Designing a minibinder for a Streptomyces ATP/GTP-binding protein

Our target was an ATP/GTP-binding protein from Streptomyces, possibly a single domain of it. The site was made of loops, which offered aromatic and aliphatic side chains, exposed backbone and several positive charges.

The target sequence was: MVWLAEPPEQETIDPAVLARRVVDSMTLLGPDIASPRATGRYTVGVPVWMWVNQSAMTYGPNTASASAGGVTVTAIAKVSKIVWQMGDGSTVTCAGPGTPYKGSSAMVQSPTCGHRYSATSADAPGGRYSVTATSTWTVAWQGGGQSEQLEEIRQSDMQVAVGELQVVR

The starting binder, 87 residues long, was: EYFELTFEAKSEDSIEEAKKKFKDYLQKLEDLKNSDEFDPDDLYLYLYQKDVHEYFFKEYIKEKKKLGNKFKKKLNLKFILPKKKKQ

Co-folded model of the target and the binder:
Amino acid sequence: MVWLAEPPEQETIDPAVLARRVVDSMTLLGPDIASPRATGRYTVGVPVWMWVNQSAMTYGPNTASASAGGVTVTAIAKVSKIVWQMGDGSTVTCAGPGTPYKGSSAMVQSPTCGHRYSATSADAPGGRYSVTATSTWTVAWQGGGQSEQLEEIRQSDMQVAVGELQVVR
Amino acid sequence: EYFELTFEAKSEDSIEEAKKKFKDYLQKLEDLKNSDEFDPDDLYLYLYQKDVHEYFFKEYIKEKKKLGNKFKKKLNLKFILPKKKKQ
């Protein structure tokens, strides 16, 4: 009489391994910079309003799940901050996506995410400041009696032309 | 491809002449916004540039009124906006 061995627990997966697969399957992109614009002309001393578009893949929320071996893992990713390196040596940390400029307030600082250049970009390479926006994605997953929070870093780059104040004096 | 519009006010212009030229400039910007080549995704860049230009024009006129015959400055503004890409 042959012993029937129990099937191995190959259908039971470590929730953390499954979570890594879920997180790796997510499309998490760098910020979709809506402002400043590479085609824009900016002026020393005039406030620049920075903001990003808020899609699932560039800002979140972004959700994914998978099941294997009787375990289901769900992950939710959302951008928790954006750090802007403005190309003039300045760094601006914004907790949110910024505020779209809606007109009639050009000389007003953005209420949430703004920068004012003090020098033209003439001396920068190519006559433009290199702007880098760095998103911190916060990814929370749960499943199999476990939960964890991870961070994923993504960047977007663009270049900005900043000129002299239009002659008013 | 870009829309490119310019505005110039000279110290020799009367305030009335400068205001008329700026009114005509604003009309050209409005025509641009209404054209088939205007990309609605660029509305905020359009508004930003227009508002900045209105601010500088107002300050130019204010300074010209304050200084009168001593005022010898020009105002040059350039509006640039990408055209809508072809279908």
């Amino acid at each position: 009489m042959v012993w029937l061995a129990e099937p191995p627990e190959q259908e039971t997966i470590d929730p953390a391994v499954l979570a890594r697969r879920v997180v790796d399957s997510m499309t998490l992109l760098g910020p979709d910079i809506a402002s400043p614009r590479a085609t824009g002309r900016y002026t020393v001393g005039v406030p620049v309003w920075m903001w990003v578009n808020q899609s699932a893949m560039t800002y979140g929320p972004n959700t994914a799940s998978a099941s294997a071996g009787g375990v289901t893992v769900t992950a939710i990713a959302k951008v928790s901050k954006i750090v802007w390196q403005m190309g003039d040596g300045s760094t601006v940390t914004c907790a949110g996506p910024g505020t779209p400029y809606k007109g009639s307030s050009a000389m007003v600082q953005s209420p949430t995410c703004g920068h004012r250049y003090s020098a033209t970009s003439a001396d920068a390479p190519g006559g433009r400041y290199s702007v880098t926006a760095t998103s911190t994605w916060t990814v929370a997953w749960q499943g199999g009696g476990q939960s964890e929070q991870l961070e994923e870093i993504r960047q977007s780059d663009m270049q900005v032309a900043v000129g002299e104040l239009q002659v008013v004096r | 491809e870009y829309f490119e519009l310019t505005f110039e006010a000279k110290s020799e212009d009367s305030i009335e002449e400068a205001k008329k030229k700026f009114k005509d400039y604003l009309q050209k910007l409005e025509d641009l916004k209404n054209s088939d080549e205007f990309d609605p995704d660029d509305l905020y860049l359009y508004l930003y540039q227009k508002d900045v230009h209105e601010y500088f024009f107002k300050e130019y006129i204010k300074e010209k009124k304050k200084l009168g015959n001593k005022f010898k400055k020009k105002l040059n503004l350039k509006f640039i906006l990408p055209k809508k890409k072809k279908q």

All the structures and effects here came from a structure prediction model, and real binding may differ. A script made changes to the binder, and each candidate was ranked against the running best from which it was built.

1. The first candidate changed Tyr2 to Gln, Tyr44 to Trp and Asp51 to Val. Predicted affinity improved over the start, and all three were carried forward. On the binder's second helix, the larger ring of Trp44 kept target Trp51 and Tyr101 and also reached Ser35 and Arg37. Val51 traded hydrogen bonds for contact with target Ser105 and Ala106, while Gln2, on the first strand, only grazed target Thr39. No one change could be credited.

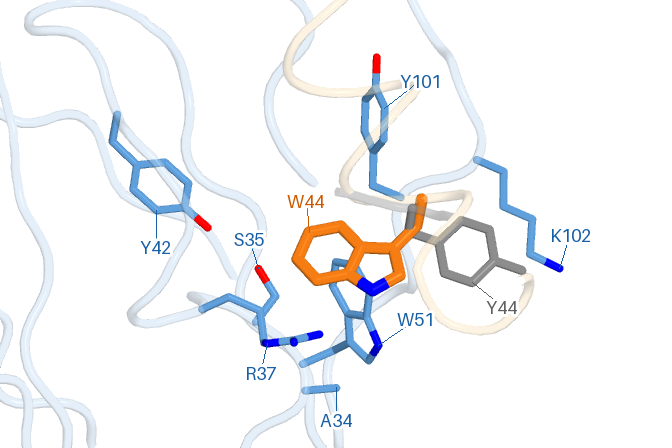
Tyr44 to Trp is shown near target Ser35, Arg37 and Trp51, with the old side chain gray, the new one orange and target residues blue. Only one of the repeated predictions is pictured each time, with dashes for its possible hydrogen bonds; the text counts only contacts that most of the models share.

2. Changing Tyr48 to Ala, Lys73 to Arg and Pro82 to Ile left the predicted hold far looser than the running best's. Binder Tyr48 had rested against target Tyr42 and Tyr101 and hydrogen-bonded to the backbone of Pro47, which alanine's methyl group could not reproduce. Lys73 had met target Val167 and Val168, and Pro82 target Thr39. The model could not place this candidate reliably, so its new contacts were unknown.

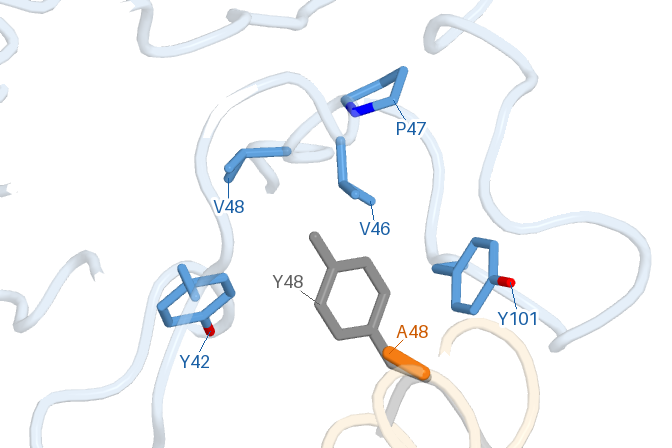
Tyr48 to Ala is shown with target Tyr42, Pro47 and Tyr101.

3. With Leu45 to Val, Glu63 to Phe and Asn76 to Asp installed, the binder was expected to be far inferior. The shorter Val45 kept target Arg37 but lost Gly40, and Phe63 found target Arg169. On the second strand, Asp76 lost a backbone hydrogen bond with target Leu165. The salt bridge from binder Asp42 to target Arg37 also disappeared, so the damage may have been spread across the interface.

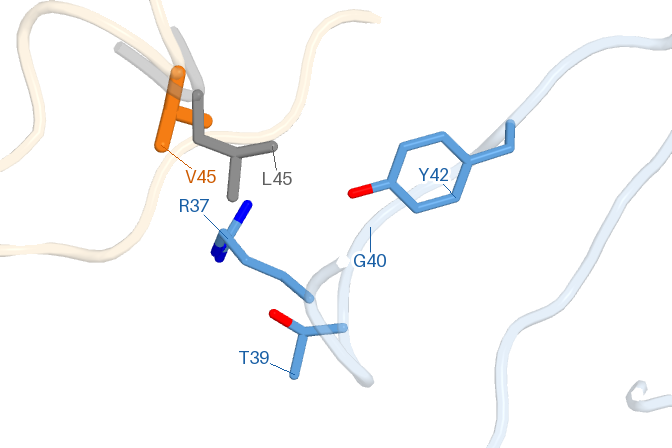
Leu45 to Val appears beside target Arg37 and Gly40.

4. Glu12 to Lys, Phe56 to Tyr and Glu63 to Arg were together computed to be strongly unfavorable. Neither Lys12 nor Arg63 made a lasting contact. Tyr56 touched target Thr43, Val46 and Leu165 just as phenylalanine had, while binder Lys74 lost a backbone hydrogen bond with target Val167. Perhaps the added hydroxyl suited that largely nonpolar patch poorly.

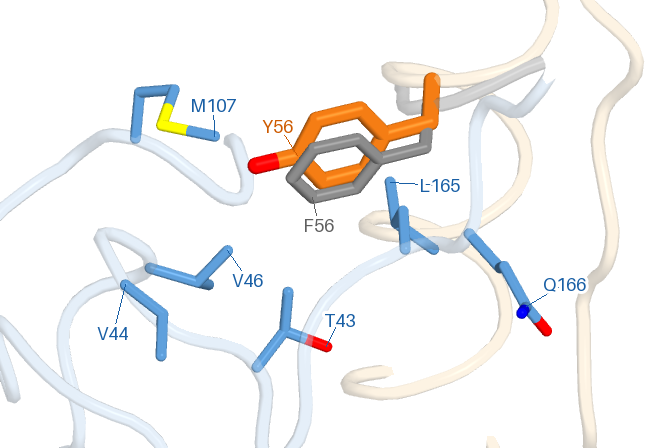
Phe56 to Tyr is drawn with target Thr43, Val46 and Leu165.

5. Next came Tyr48 to Ile alone. Predicted affinity declined steeply from the running best, and no dependable bound arrangement emerged. A branched aliphatic side chain presumably could not replace a flat ring lying against the target's aromatics, or a hydroxyl able to reach its backbone.

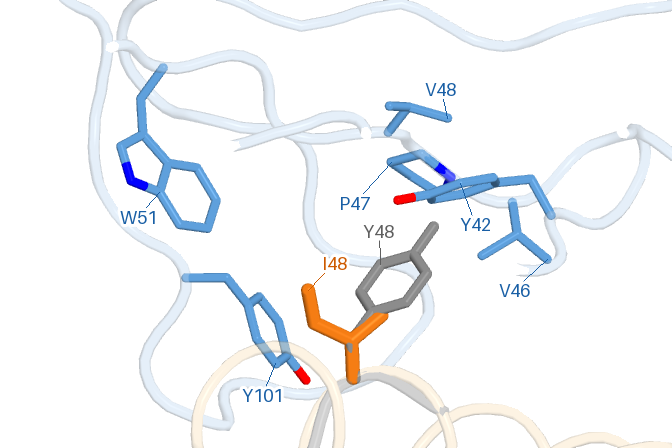
Tyr48 to Ile is laid onto the earlier design's pose, near target Tyr42, Pro47 and Tyr101.

6. Val51 to Asp left the modelled hold tighter, and this return to the starting residue joined the running best. Valine had leaned on target Ser105 and Ala106, whereas aspartate hydrogen-bonded to target Tyr101 and the backbone of Ser104. This loop apparently rewarded a hydrogen-bond acceptor more than a nonpolar contact.

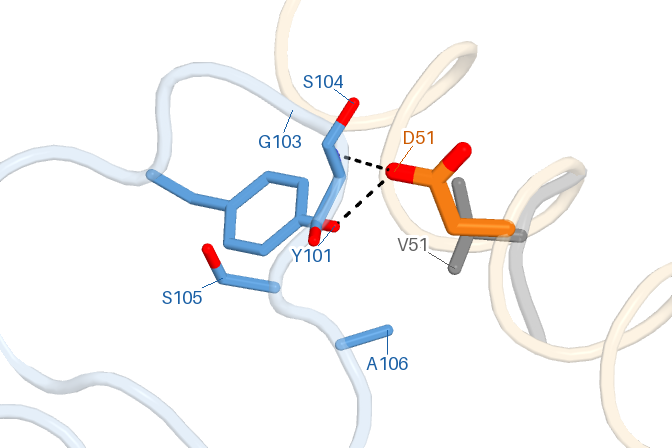
Val51 to Asp is shown among target Tyr101, Ser104, Ser105 and Ala106.

7. With Asp51 to Val, Phe56 to Tyr and Leu77 to Lys in place, the model predicted a much poorer binder. Val51 gave up the hydrogen bonds just regained, and Tyr56 lost target Leu165. Position 77 went from brushing target Leu165 to brushing Thr43. The previous comparison suggested that valine bore part of the cost.

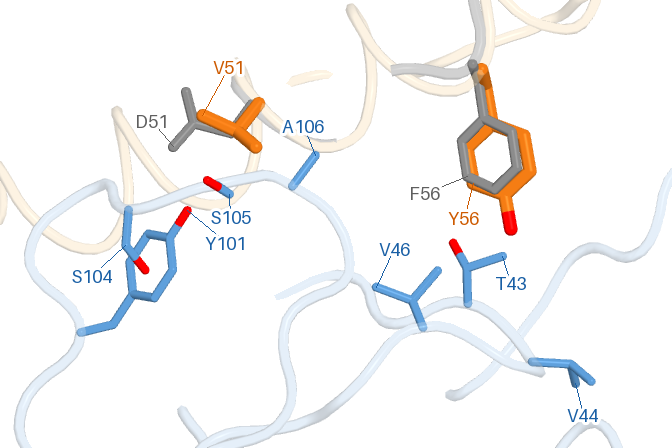
Phe56 to Tyr and Asp51 to Val appear with target Thr43, Val46, Tyr101 and Ser104.

8. Trp44 to Tyr, by itself, was predicted to be highly unfavorable. Tyrosine kept target Trp51 but exchanged Ser35 and Arg37 for Pro100, Tyr101 and Lys102. The broader indole may have fitted this surface better, although the contacts alone did not explain so large a drop.

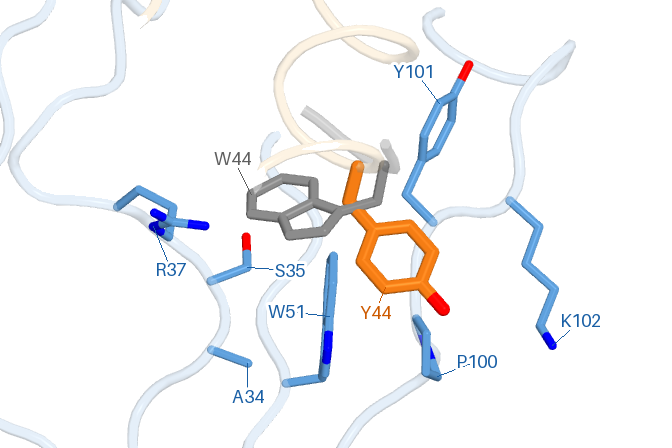
Trp44 to Tyr is drawn with target Arg37, Trp51, Pro100 and Tyr101.

9. For Asp51 to Ile, Tyr55 to Glu and Lys74 to Ser, computed affinity fell far below the running best. The binder's placement became too uncertain to read contacts from. Isoleucine could not have made aspartate's side-chain hydrogen bonds, and charged glutamate seemed a poor substitute for a ring against target Met107. Lys74 had only skimmed the target.

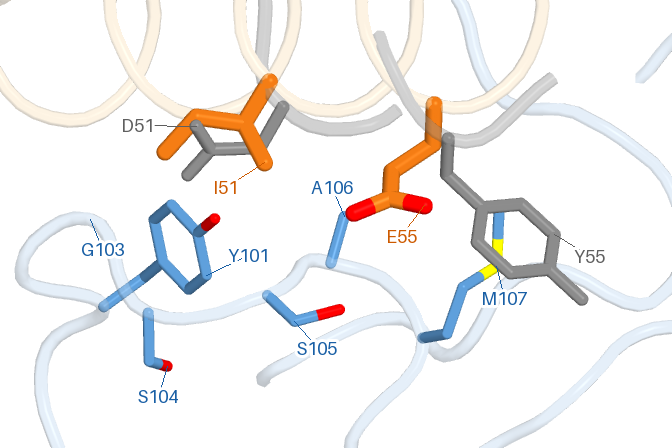
Asp51 to Ile and Tyr55 to Glu are shown near target Tyr101, Ser104 and Met107.

10. Lys28 to Glu, Trp44 to Tyr and Val52 to Ile left the expected grip much looser. Position 28, on the first helix, had no stable target contact either way, and Ile52 kept target Val46 while adding Ala106. This time Tyr44 lost target Ser35 but hydrogen-bonded to Arg37 and the backbone of Ala34. Losing touch with that arginine therefore could not explain both tyrosine results.

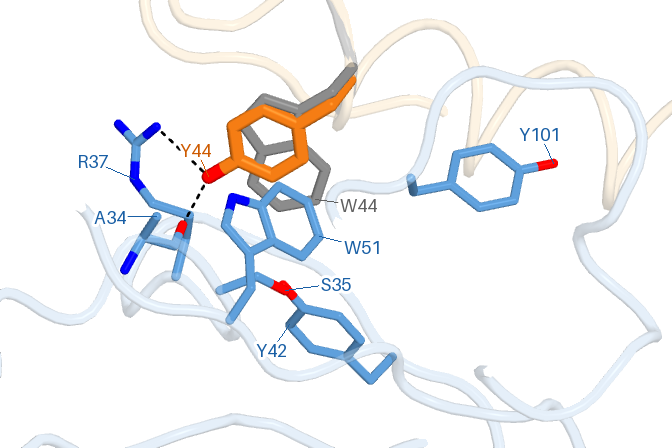
Trp44 to Tyr appears beside target Ala34, Arg37 and Trp51.

11. Carrying Leu47 to Val, Phe56 to Ile and Leu75 to Thr, the binder was predicted to be greatly inferior. Of its three target partners, position 56 kept only Leu165. Val47 scarcely reached target Gly103, and Thr75 lost a faint contact with target Gln166. The whole binder shifted and shed other contacts, perhaps because the smaller side chains no longer seated it.

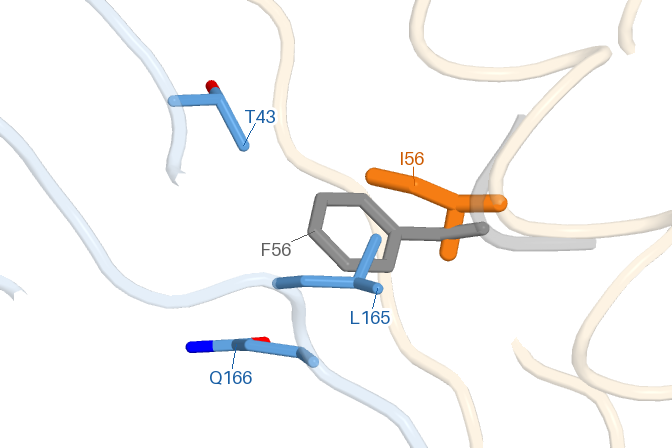
Phe56 to Ile is shown near target Thr43 and Leu165, with the old binder laid onto the new pose.

12. Tyr48 to Phe, Tyr55 to Val and Phe56 to Met were modelled as very unfavorable. Phe48 stayed against target Tyr42 and Tyr101 but, lacking a hydroxyl, lost the hydrogen bond to Pro47. Val55 still met target Met107, while Met56 lost target Thr43 and Val46. Both the hydroxyl at 48 and the ring at 56 may have mattered.

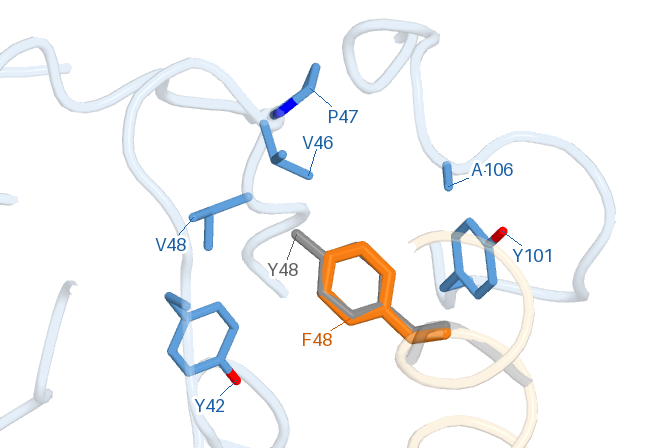
Tyr48 to Phe is drawn with target Tyr42, Pro47 and Tyr101.

13. After Trp44 to Asp, Lys74 to Ser and Asn76 to Lys, predicted affinity was about level with the running best, which stayed in place. Asp44 formed a salt bridge with target Arg37 and still touched Trp51. Ser74 and Lys76 made backbone hydrogen bonds with target Val168 and Gln166, respectively. These polar gains may have offset the loss of the indole.

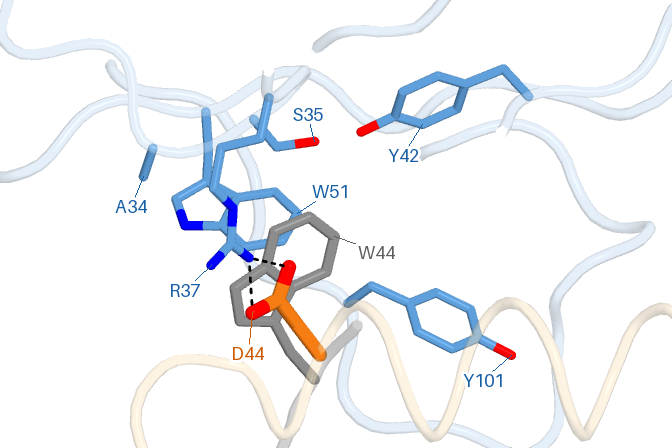
Trp44 to Asp appears with target Arg37 and Trp51.

14. Asp42 to Tyr, Trp44 to Asp and Lys74 to Thr left the predicted hold tighter, and all three entered the running best. Binder position 42, in a loop, gave up its salt bridge with target Arg37 and laid a ring against it instead. Asp44 took over the salt bridge, and binder Asp41 added a backbone hydrogen bond to the same arginine. Thr74 touched the target only lightly. Surrounding the arginine plausibly helped, though no change was isolated.

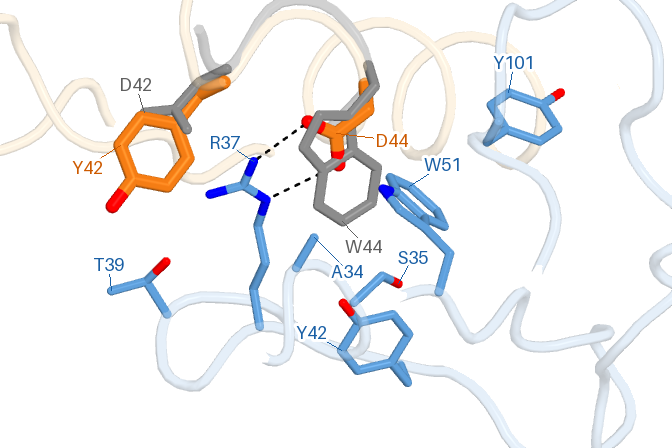
Trp44 to Asp and Asp42 to Tyr are shown near target Arg37 and Trp51.

15. With Tyr42 to Arg, Phe56 to Trp and Ile80 to Leu installed, the binder was expected to be inferior. Arg42 replaced the ring beside target Arg37 with a like charge, probably causing repulsion. The bulkier Trp56 retained only target Leu165, while Leu80 preserved the contact with target Arg41.

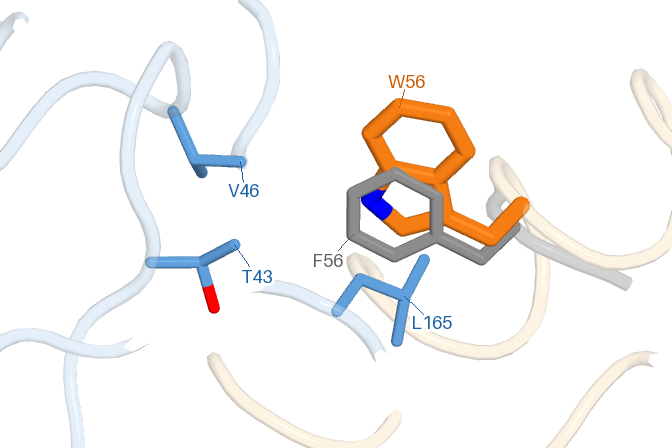
Phe56 to Trp is drawn with target Thr43, Val46 and Leu165.

16. Thr74 to Tyr had essentially no predicted effect on binding and was not kept. Threonine had grazed target Gln166 through Val168, whereas tyrosine lay against target Arg169 and hydrogen-bonded to it. Contacts with that terminal, possibly mobile residue may have been worth little.

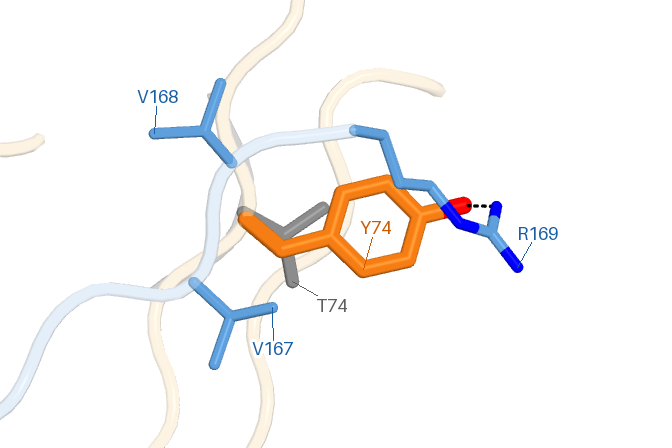
Thr74 to Tyr appears beside target Val167, Val168 and Arg169.

The overall best was candidate 14, which ranked far above the start and had a confidently predicted interface. It differed from the start by Tyr2 to Gln, Asp42 to Tyr, Tyr44 to Asp and Lys74 to Thr.

Its sequence was: EQFELTFEAKSEDSIEEAKKKFKDYLQKLEDLKNSDEFDPDYLDLYLYQKDVHEYFFKEYIKEKKKLGNKFKKTLNLKFILPKKKKQ

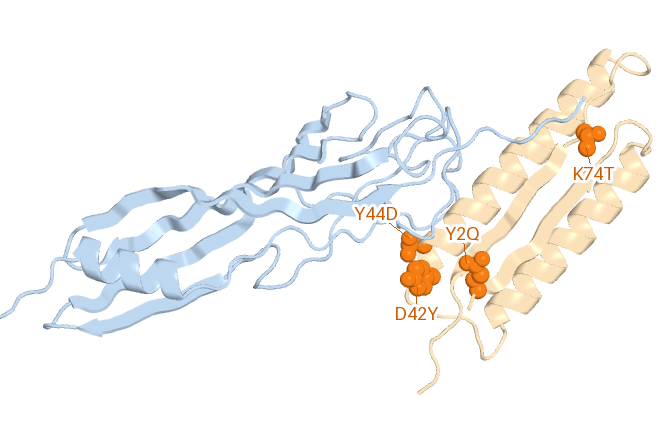
The whole final complex is shown with the target pale blue, the binder pale orange and side chains that differ from the start as orange spheres.

So what did this target want? The predictions favored an interface carried by the binder's second helix. That meant tyrosine at 48, offering both ring and hydroxyl, and aspartate at 51, accepting hydrogen bonds from target Tyr101 and Ser104. It probably also meant phenylalanine at 56, against target Thr43, Val46 and Leu165, although that position was never changed alone. Binder Leu45, Leu47 and Tyr55 supplied the surrounding packing. At 44, tryptophan beat tyrosine, but the best design paired aspartate there with tyrosine at 42, giving target Arg37 an opposite charge and a ring.

The predictions disfavored aliphatic residues at 48 or 51 and, on the weaker evidence of combined changes, shortening the helix's leucines, replacing Tyr55 or Phe56, or putting a positive charge beside target Arg37.